# Mutating a minibinder against a DUF6508 domain-containing protein

The target is a DUF6508 domain-containing protein from Eubacteriales.

Target sequence: MDSAKKIEILKDLLNENSDRESIYYTALEEMGDLKKDYYDYMTTEPISLDKELLRIPDADYELCAALLTAILREDCKCCGTLIRRINNGQVSMLLNKMIELLIKM

Starting binder sequence: QVEEELRIFKNLKALRKFIKAFEEFMKKVDEDDGSISSEVAKEFTNKPSDRKYRQLMDNIIFDFKMRGSLKALREYREALYKAEKELKKQ

The two are predicted to dock like this:
Amino acid sequence: MDSAKKIEILKDLLNENSDRESIYYTALEEMGDLKKDYYDYMTTEPISLDKELLRIPDADYELCAALLTAILREDCKCCGTLIRRINNGQVSMLLNKMIELLIKM
Amino acid sequence: QVEEELRIFKNLKALRKFIKAFEEFMKKVDEDDGSISSEVAKEFTNKPSDRKYRQLMDNIIFDFKMRGSLKALREYREALYKAEKELKKQ
Repeated sequence: MDSAKKIEILKDLLNENSDRESIYYTALEEMGDLKKDYYDYMTTEPISLDKELLRIPDADYELCAALLTAILREDCKCCGTLIRRINNGQVSMLLNKMIELLIKM
Repeated sequence: QVEEELRIFKNLKALRKFIKAFEEFMKKVDEDDGSISSEVAKEFTNKPSDRKYRQLMDNIIFDFKMRGSLKALREYREALYKAEKELKKQ
């Protein structure tokens, strides 16, 4: 999938601002950016997304995809965490970073 | 596909521990009529001690919570049993 199409999908996610995990999962899967190996990108053990998400300002696209995947895996195991990270601006910051990185490619 | 993901298993003891945890998860799914809670997902994702085995369990459970495919779980089970049989030959 080319970068222009990915940018369109990511903008749609931002505009919808859904609290449903399946919306983000479907988008990542369609883009081929659902990172089954996201554990390999994480620098904390046990994984702390609060610390890992501090990496967004310096992230490349692949790390951003891994971080978004990790948020979905967190929500699967702990109800309400996706909504919390939407409400605190972390999800939108991550989506905007991904768009920024695709534009610069 | 499934077989590619199972290439991480290098010794029989580690694989058998994983199979035991996976079978317990499948039993829980069956007891809960084909669905699982977030608490169950967290519990079983954390059963493997090695990071790479936790990642595999996390992938299996997440896919099940998203798609609900009992067929996919049975395919993992059969692939795990096949991998065990192959490692026993070594």

Every structure and every effect on binding described here is a computational prediction, not a measurement.

## Design 1: D58→Y, F62→S, K65→Y, M66→L

With D58→Y, F62→S, K65→Y and M66→L in the binder's fourth helix, predicted binding is far weaker, and no reliable complex emerges. In the starting binder, the current lead, D58 forms salt bridges with target R73 and K77 and a hydrogen bond with Y38. Binder F62 rests against target Y25, L72, R73 and C76, while binder K65 meets C76 and binder M66 meets E21 and Y25. Losing both a charge and a well-surrounded ring could be costly, but the mutations cannot be judged separately.

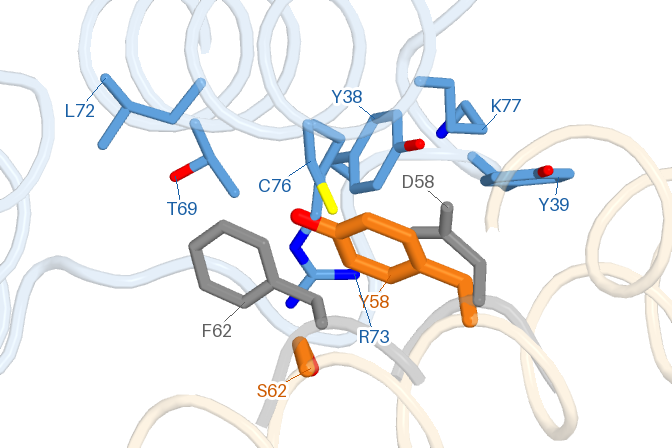
D58→Y and F62→S, overlaid on the earlier pose near target Y38, R73, C76 and K77, with old side chains gray, new ones orange and target residues blue. Throughout, dashed lines are the polar contacts of just the one model drawn; the discussion ignores those that don't recur across predictions.

## Design 2: R67→Q

R67→Q is predicted to diminish binding sharply. Binder R67 hydrogen-bonds to target Y25 and pairs with E29, whereas the shorter, neutral glutamine only grazes Y25. Binder Q55 and D58 also lose some contacts with target D37 to Y39. A new salt bridge from binder D63 to target K36 does not compensate, which suggests that a positive charge near E29 is valuable.

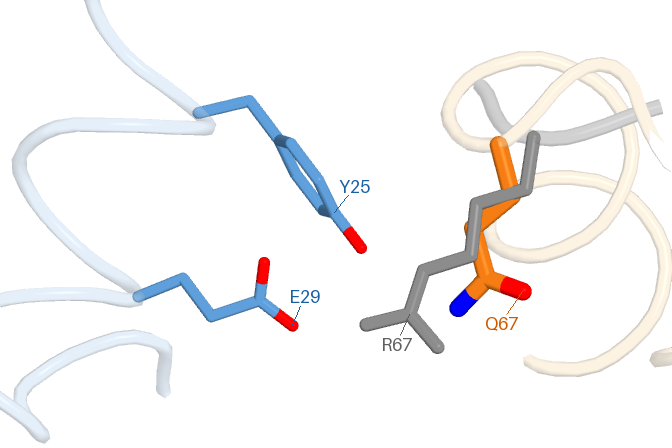
R67→Q beside target Y25 and E29.

## Design 3: E5→A, S38→L, K42→A, N59→S

Combining E5→A, S38→L, K42→A and N59→S makes the modelled interaction much weaker, with no dependable placement of the binder. In the current lead, binder S38 hydrogen-bonds to the backbone of target C76 and, like binder K42, lies against K77. Binder N59 hydrogen-bonds to target R73 and the K36 backbone, while binder E5 only brushes K36. Leucine cannot replace the serine hydroxyl, and serine lacks asparagine's reach, so either change may contribute.

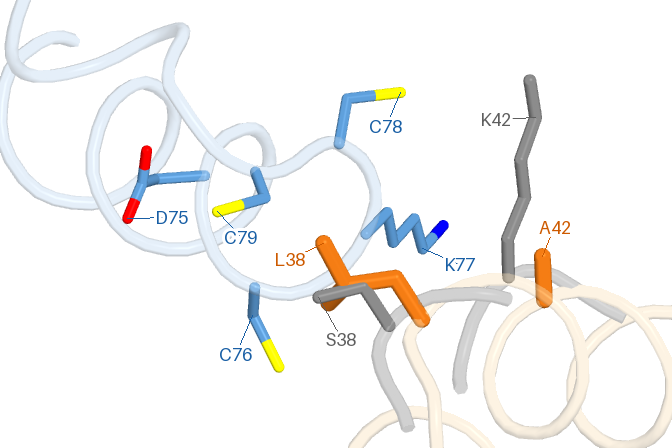
S38→L and K42→A near target C76 and K77.

## Design 4: R54→A

Predicted binding is reduced by R54→A. The binder's arginine forms a salt bridge with target E45, while alanine makes only faint contact with Y39. Binder R51 gains a hydrogen bond to the target T44 backbone, but binder D58 loses its close fit against Y38. The lost charge pair is the likeliest cause.

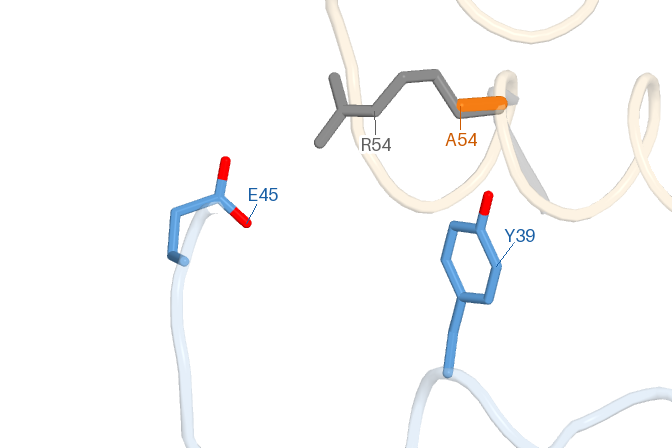
R54→A near target Y39 and E45.

## Design 5: K42→D

K42→D leaves predicted binding essentially unchanged. Both side chains, on the binder's third helix, lie against target K77. Although aspartate could in principle pair with that lysine, no salt bridge appears, so charge seems to matter little here. The current lead stays as it is.

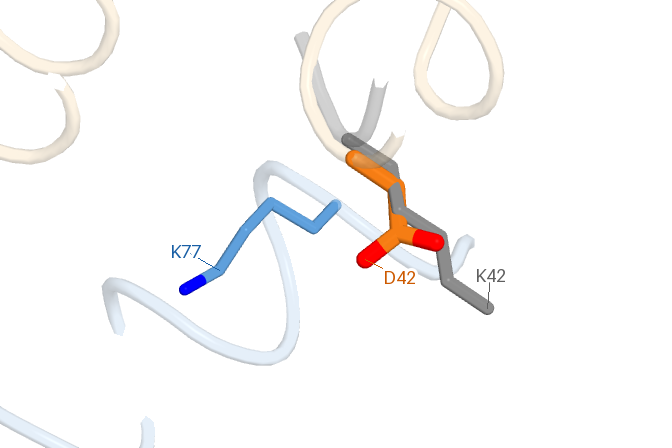
K42→D next to target K77.

## Design 6: R51→G

After R51→G, the modelled interaction gets far weaker. Binder R51 lies along target Y39, hydrogen-bonds to its backbone and pairs with E45. Glycine keeps no lasting contact and may also loosen the helix. Neighbouring interactions go too, including the salt bridge from binder R54 to target E45, and new contacts with target K36 and Y25 do not offset them.

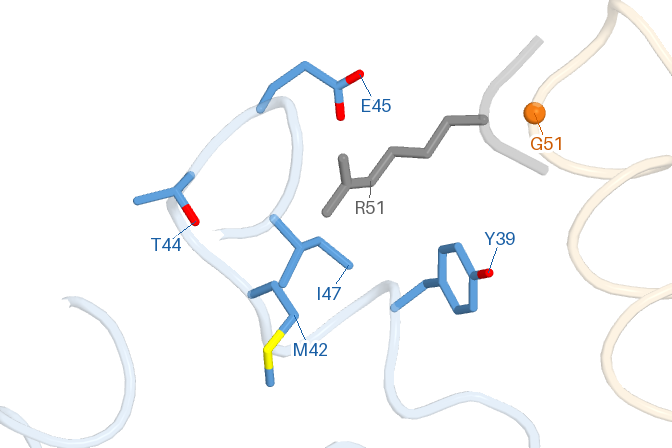
R51→G facing target Y39, M42, T44, E45 and I47.

## Design 7: R51→I

R51→I is also predicted to weaken binding greatly. Isoleucine restores some bulk but has neither charge nor a hydrogen-bonding group, and it scarcely reaches target E45. Binder R54 again loses its bridge to E45, and binder S38 loses its bond to the target C76 backbone. A hydrophobic side chain of this shape apparently cannot stand in for arginine.

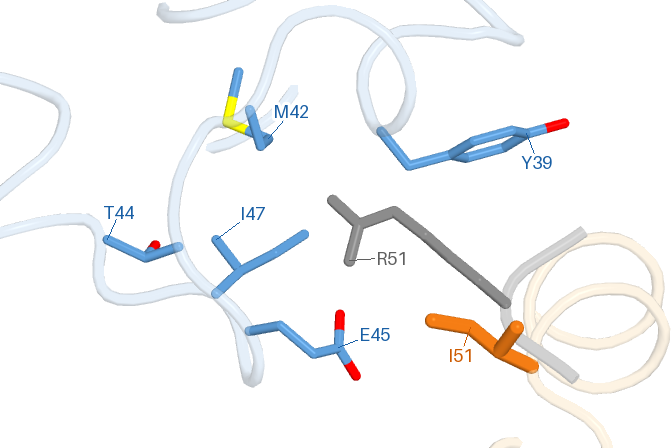
R51→I near target Y39, E45 and I47.

## Design 8: M66→R

With M66→R, predicted binding is improved. The binder's methionine rests against target E21 and Y25. Arginine keeps the Y25 contact, as its long stem allows, and adds a salt bridge to E29, which plausibly explains the gain. Further along, binder R51 picks up hydrogen bonds to the backbone of target M42 and T44, while binder F62 loses touch with L72. This design becomes the current lead.

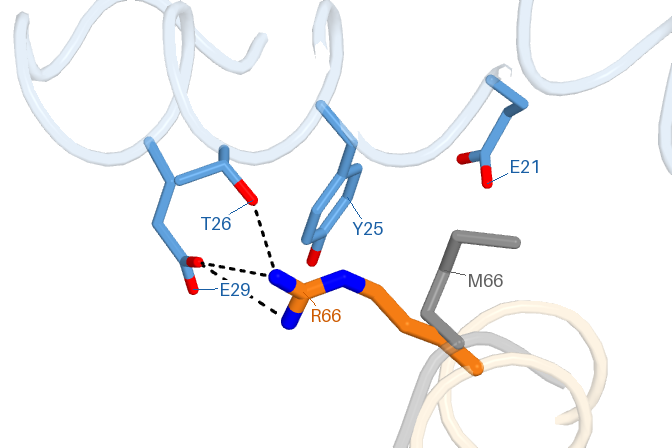
M66→R among target E21, Y25, T26 and E29.

## Design 9: S38→A, T45→V, K65→M, R66→I

Together, S38→A, T45→V, K65→M and R66→I are predicted to diminish binding severely. The new side chains keep their neighbours: binder A38 and V45 touch target K77, M65 touches C76, and I66 touches Y25. What disappears is the hydrogen bond to the target C76 backbone and the bridge from position 66 to target E29, although binder E5 gains a bridge to target K36. Nonpolar contact seems a poor substitute for these polar links.

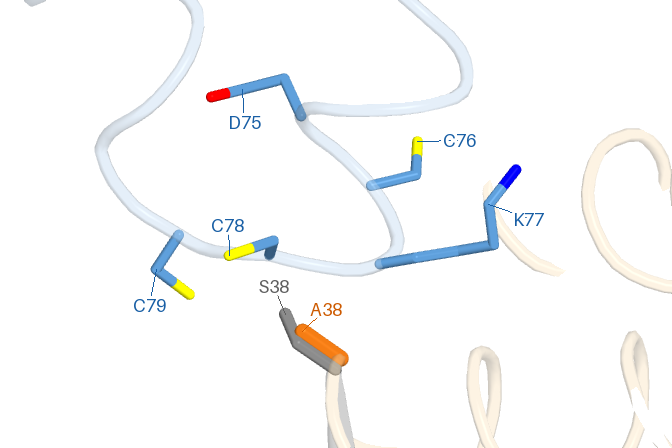
S38→A beside target C76 and K77.

## Design 10: A41→W, R51→Q, Q55→K, D58→N

Predicted binding is much weaker with A41→W, R51→Q, Q55→K and D58→N, and the binder finds no convincing position. In the current lead, binder Q55 hydrogen-bonds to the backbone of target K36, Y38 and Y39, between the salt bridges of binder R51 and D58. This design alters that whole stretch. It also puts a large ring where binder A41 just skims target C76 and K77, so several causes are possible.

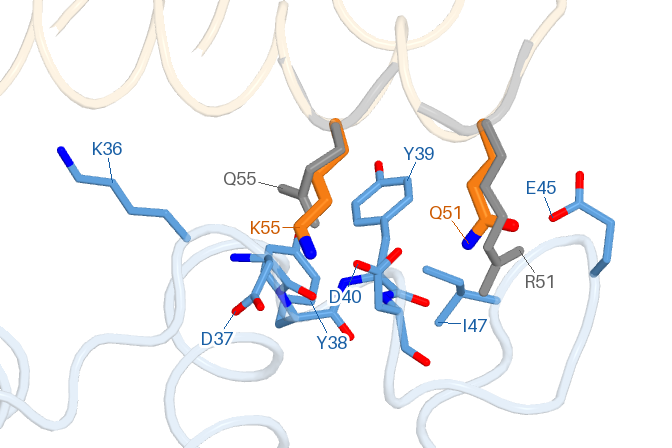
R51→Q and Q55→K, overlaid on the earlier pose near target K36, Y38, Y39 and E45.

## Design 11: R51→Q

On its own, R51→Q greatly reduces predicted binding. Glutamine still lies against target Y39 and hydrogen-bonds to its backbone. However, it gives up the arginine's bonds to the target M42 and T44 backbone, its contact with I47 and its salt bridge with E45. Holding Y39 is evidently not enough, and the position probably needs to reach into the loop beyond.

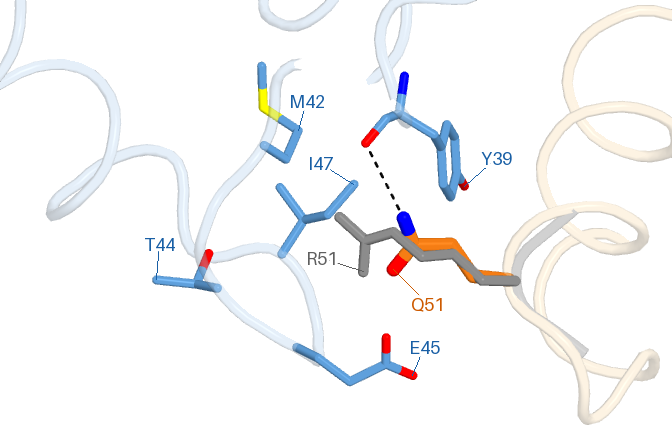
R51→Q facing target Y39, M42, T44, E45 and I47.

## Design 12: K42→Q, R54→Y, Q55→F, N59→D

The modelled interaction gets far weaker with K42→Q, R54→Y, Q55→F and N59→D, and no trustworthy complex forms. Tyrosine cannot keep binder R54's bridge to target E45, and phenylalanine cannot make binder Q55's hydrogen bonds to the target backbone. Aspartate lacks the amide donor of binder N59, which bonds to the target K36 backbone. Position 42, beside target K77, has already tolerated one change and is a less likely cause.

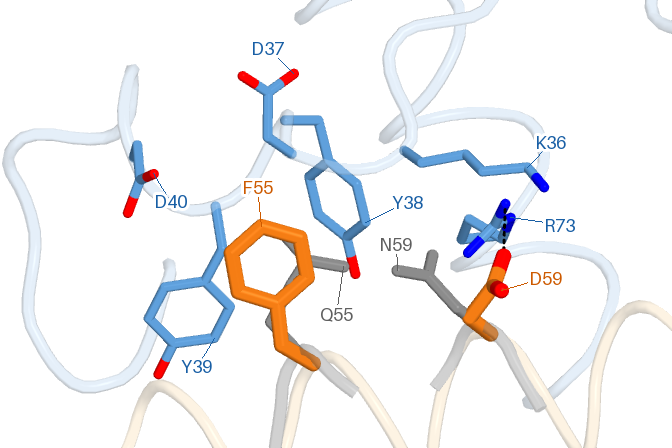
Q55→F and N59→D near target K36, Y38, Y39 and R73.

## Design 13: A41→S, K42→V, R54→A, F62→H

A41→S, K42→V, R54→A and F62→H are predicted to weaken binding markedly. Binder H62 keeps the phenylalanine's contacts with target Y25, R73 and C76 and adds a hydrogen bond to Y25. Binder V42 still touches target K77, while S41 has no persistent partner. As in design 4, R54→A removes a bridge to target E45, and binder D58 loses its fit against Y38. That may explain part of the drop, but the contacts do not clearly account for its size.

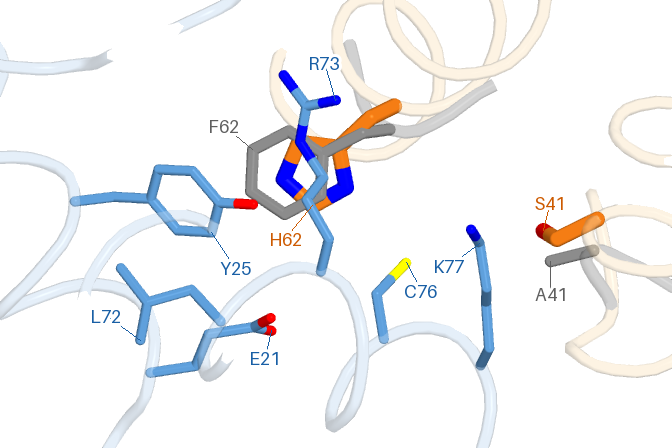
F62→H and A41→S near target Y25, R73, C76 and K77.

## Design 14: A41→V, Q55→K, F62→D, R66→M

With A41→V, Q55→K, F62→D and R66→M, predicted binding is far weaker, and the binder's placement is uncertain. Returning to methionine forfeits the charge that pairs with target E29, and aspartate removes the ring lying against target Y25, R73 and C76. Lysine replaces an amide that grips the target backbone, while valine adds bulk near target C76 and K77. Their individual shares are unknown.

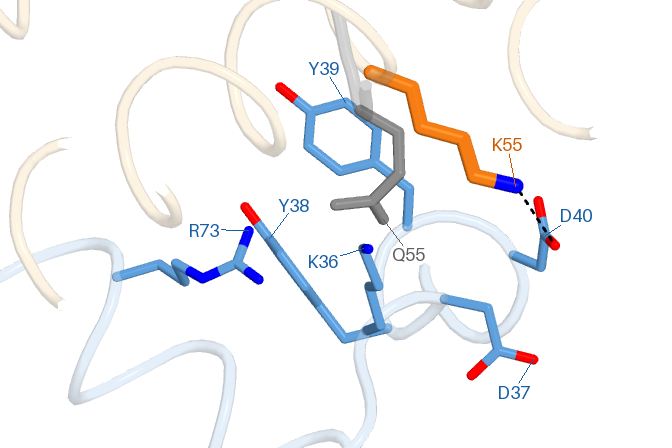
Q55→K near target K36, D37, Y38 and Y39.

## Design 15: E5→Q, D30→K, S49→K, F62→H

E5→Q, D30→K, S49→K and F62→H together are predicted to boost binding. Binder H62 preserves the ring contacts with target Y25, R73 and C76 and now hydrogen-bonds to E21. Binder Q55 also settles against target K36.

Binder Q5 gives up a glancing contact with target K36, and loop positions 30 and 49 have no steady partner before or after. These mutations do make the binder more positive, which might suit the acidic residues at the site. Histidine is a tempting explanation, but it is never tested alone and also appears in design 13. All four mutations carry forward into the current lead.

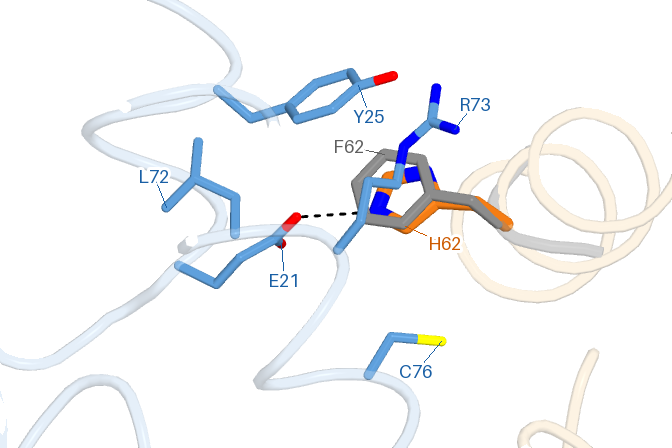
F62→H among target E21, Y25, R73 and C76.

## Design 16: Q55→R

Q55→R sharply reduces predicted binding and leaves no credible bound arrangement. Binder Q55 nestles against target K36 through Y39 and hydrogen-bonds to their backbone at K36, Y38 and Y39. Its amide can both donate and accept hydrogen bonds, whereas the larger arginine only donates. A need for that compact amide would also fit the lysine and phenylalanine designs, though those carry other mutations.

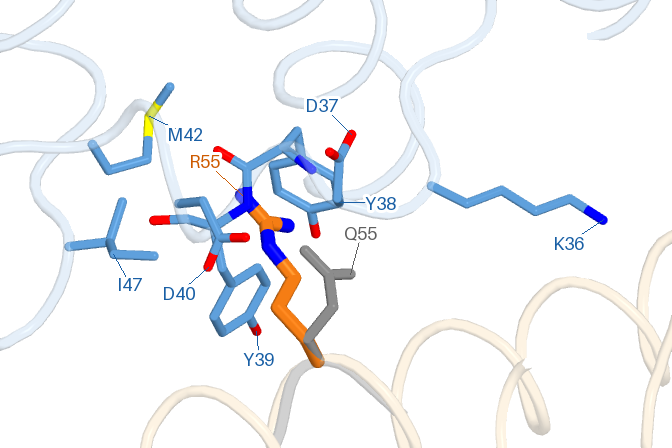
Q55→R, overlaid on the earlier pose beside target K36, D37, Y38 and Y39.

## Design 17: R51→K

For R51→K, predicted binding is much weaker, and the complex cannot be modelled reliably. Lysine retains the positive charge, but lacks the flat, branched tip with which binder R51 bonds to the target Y39 and T44 backbone while pairing with E45. Taken with glycine, isoleucine and glutamine, this suggests that the site needs arginine's shape and reach as well as its charge.

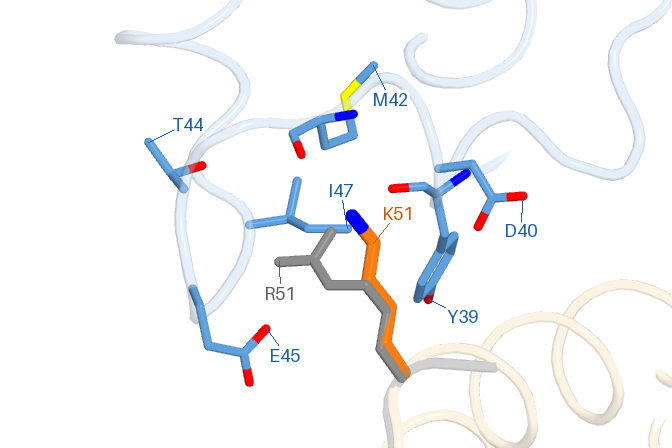
R51→K, overlaid on the earlier pose near target Y39, T44, E45 and I47.

## Design 18: K42→R, R51→V, Q55→K, D58→N

The set K42→R, R51→V, Q55→K and D58→N is predicted to diminish binding heavily, again without a well-defined complex. The change beside target K77 at position 42 is conservative, but binder R51 and Q55 have each proved sensitive alone. Asparagine also removes the charge with which binder D58 engages target R73 and K77, though its own cost is not isolated.

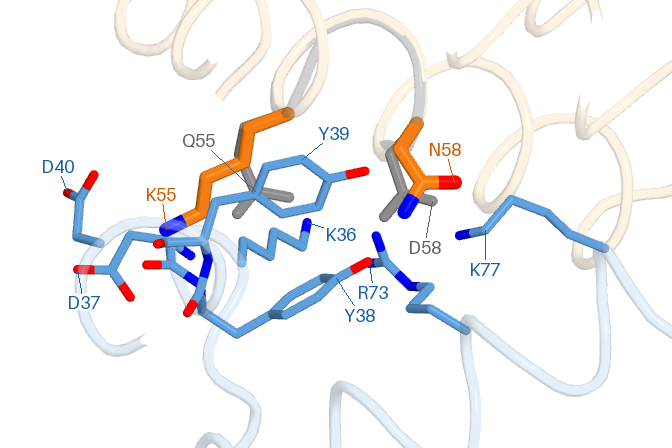
Q55→K and D58→N, overlaid on the earlier pose near target Y38, Y39, R73 and K77.

## Design 19: R66→L

With R66→L, the modelled interaction gets weaker. Leucine still leans on target Y25 but loses the arginine's hydrogen bond to T26 and salt bridge to E29. Methionine and isoleucine also touch Y25 without making these links, so arginine's advantage probably lies in its charged tip.

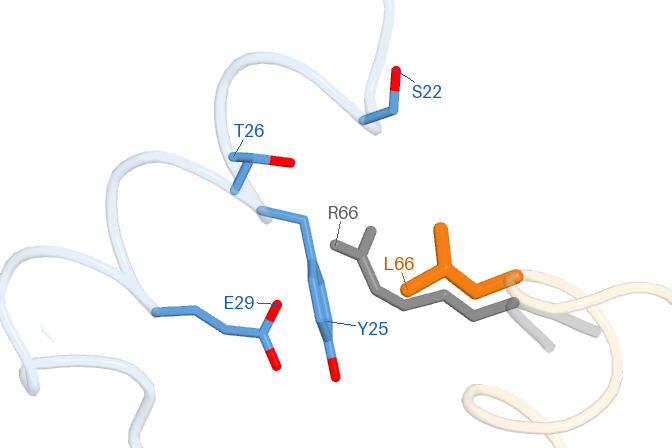
R66→L beside target Y25, T26 and E29.

## The final binder

Design 15 is the best overall. It carries E5→Q, D30→K, S49→K, F62→H and M66→R, its interface is modelled with confidence, and its predicted binding is stronger than that of the starting binder.

Final binder sequence: QVEEQLRIFKNLKALRKFIKAFEEFMKKVKEDDGSISSEVAKEFTNKPKDRKYRQLMDNIIHDFKRRGSLKALREYREALYKAEKELKKQ

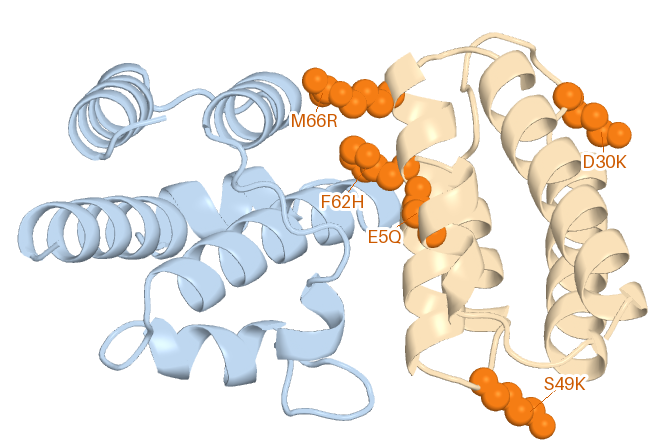
The final complex, with the target pale blue, the binder pale orange and side chains that differ from the start as orange spheres.

## What this target wants from a binder

The predictions favor a largely polar face on the binder's fourth helix. Position 51 calls for arginine, which reaches target E45 and the backbone at Y39 and T44, and even lysine is a poor replacement. Position 55 favors glutamine against the target backbone from K36 to Y39. Arginine is also preferred at 54, for target E45, and at 66, for target Y25, T26 and E29. Binder R67 matters in the starting design and is worth keeping, although it is not among the final design's main contacts.

Other preferences rest on combined mutations and are less certain. The models favor keeping binder D58 opposite target R73 and K77, binder N59 near target K36 and R73, and a histidine or phenylalanine ring at 62 against target Y25, R73 and C76. Binder S38 and K65 hold the target C76 backbone, while position 42 accepts either lysine or aspartate.

The predictions argue against trading salt bridges and backbone hydrogen bonds for nonpolar contact, and against assuming that a similar charge or polarity can replace the geometry of binder R51 or Q55.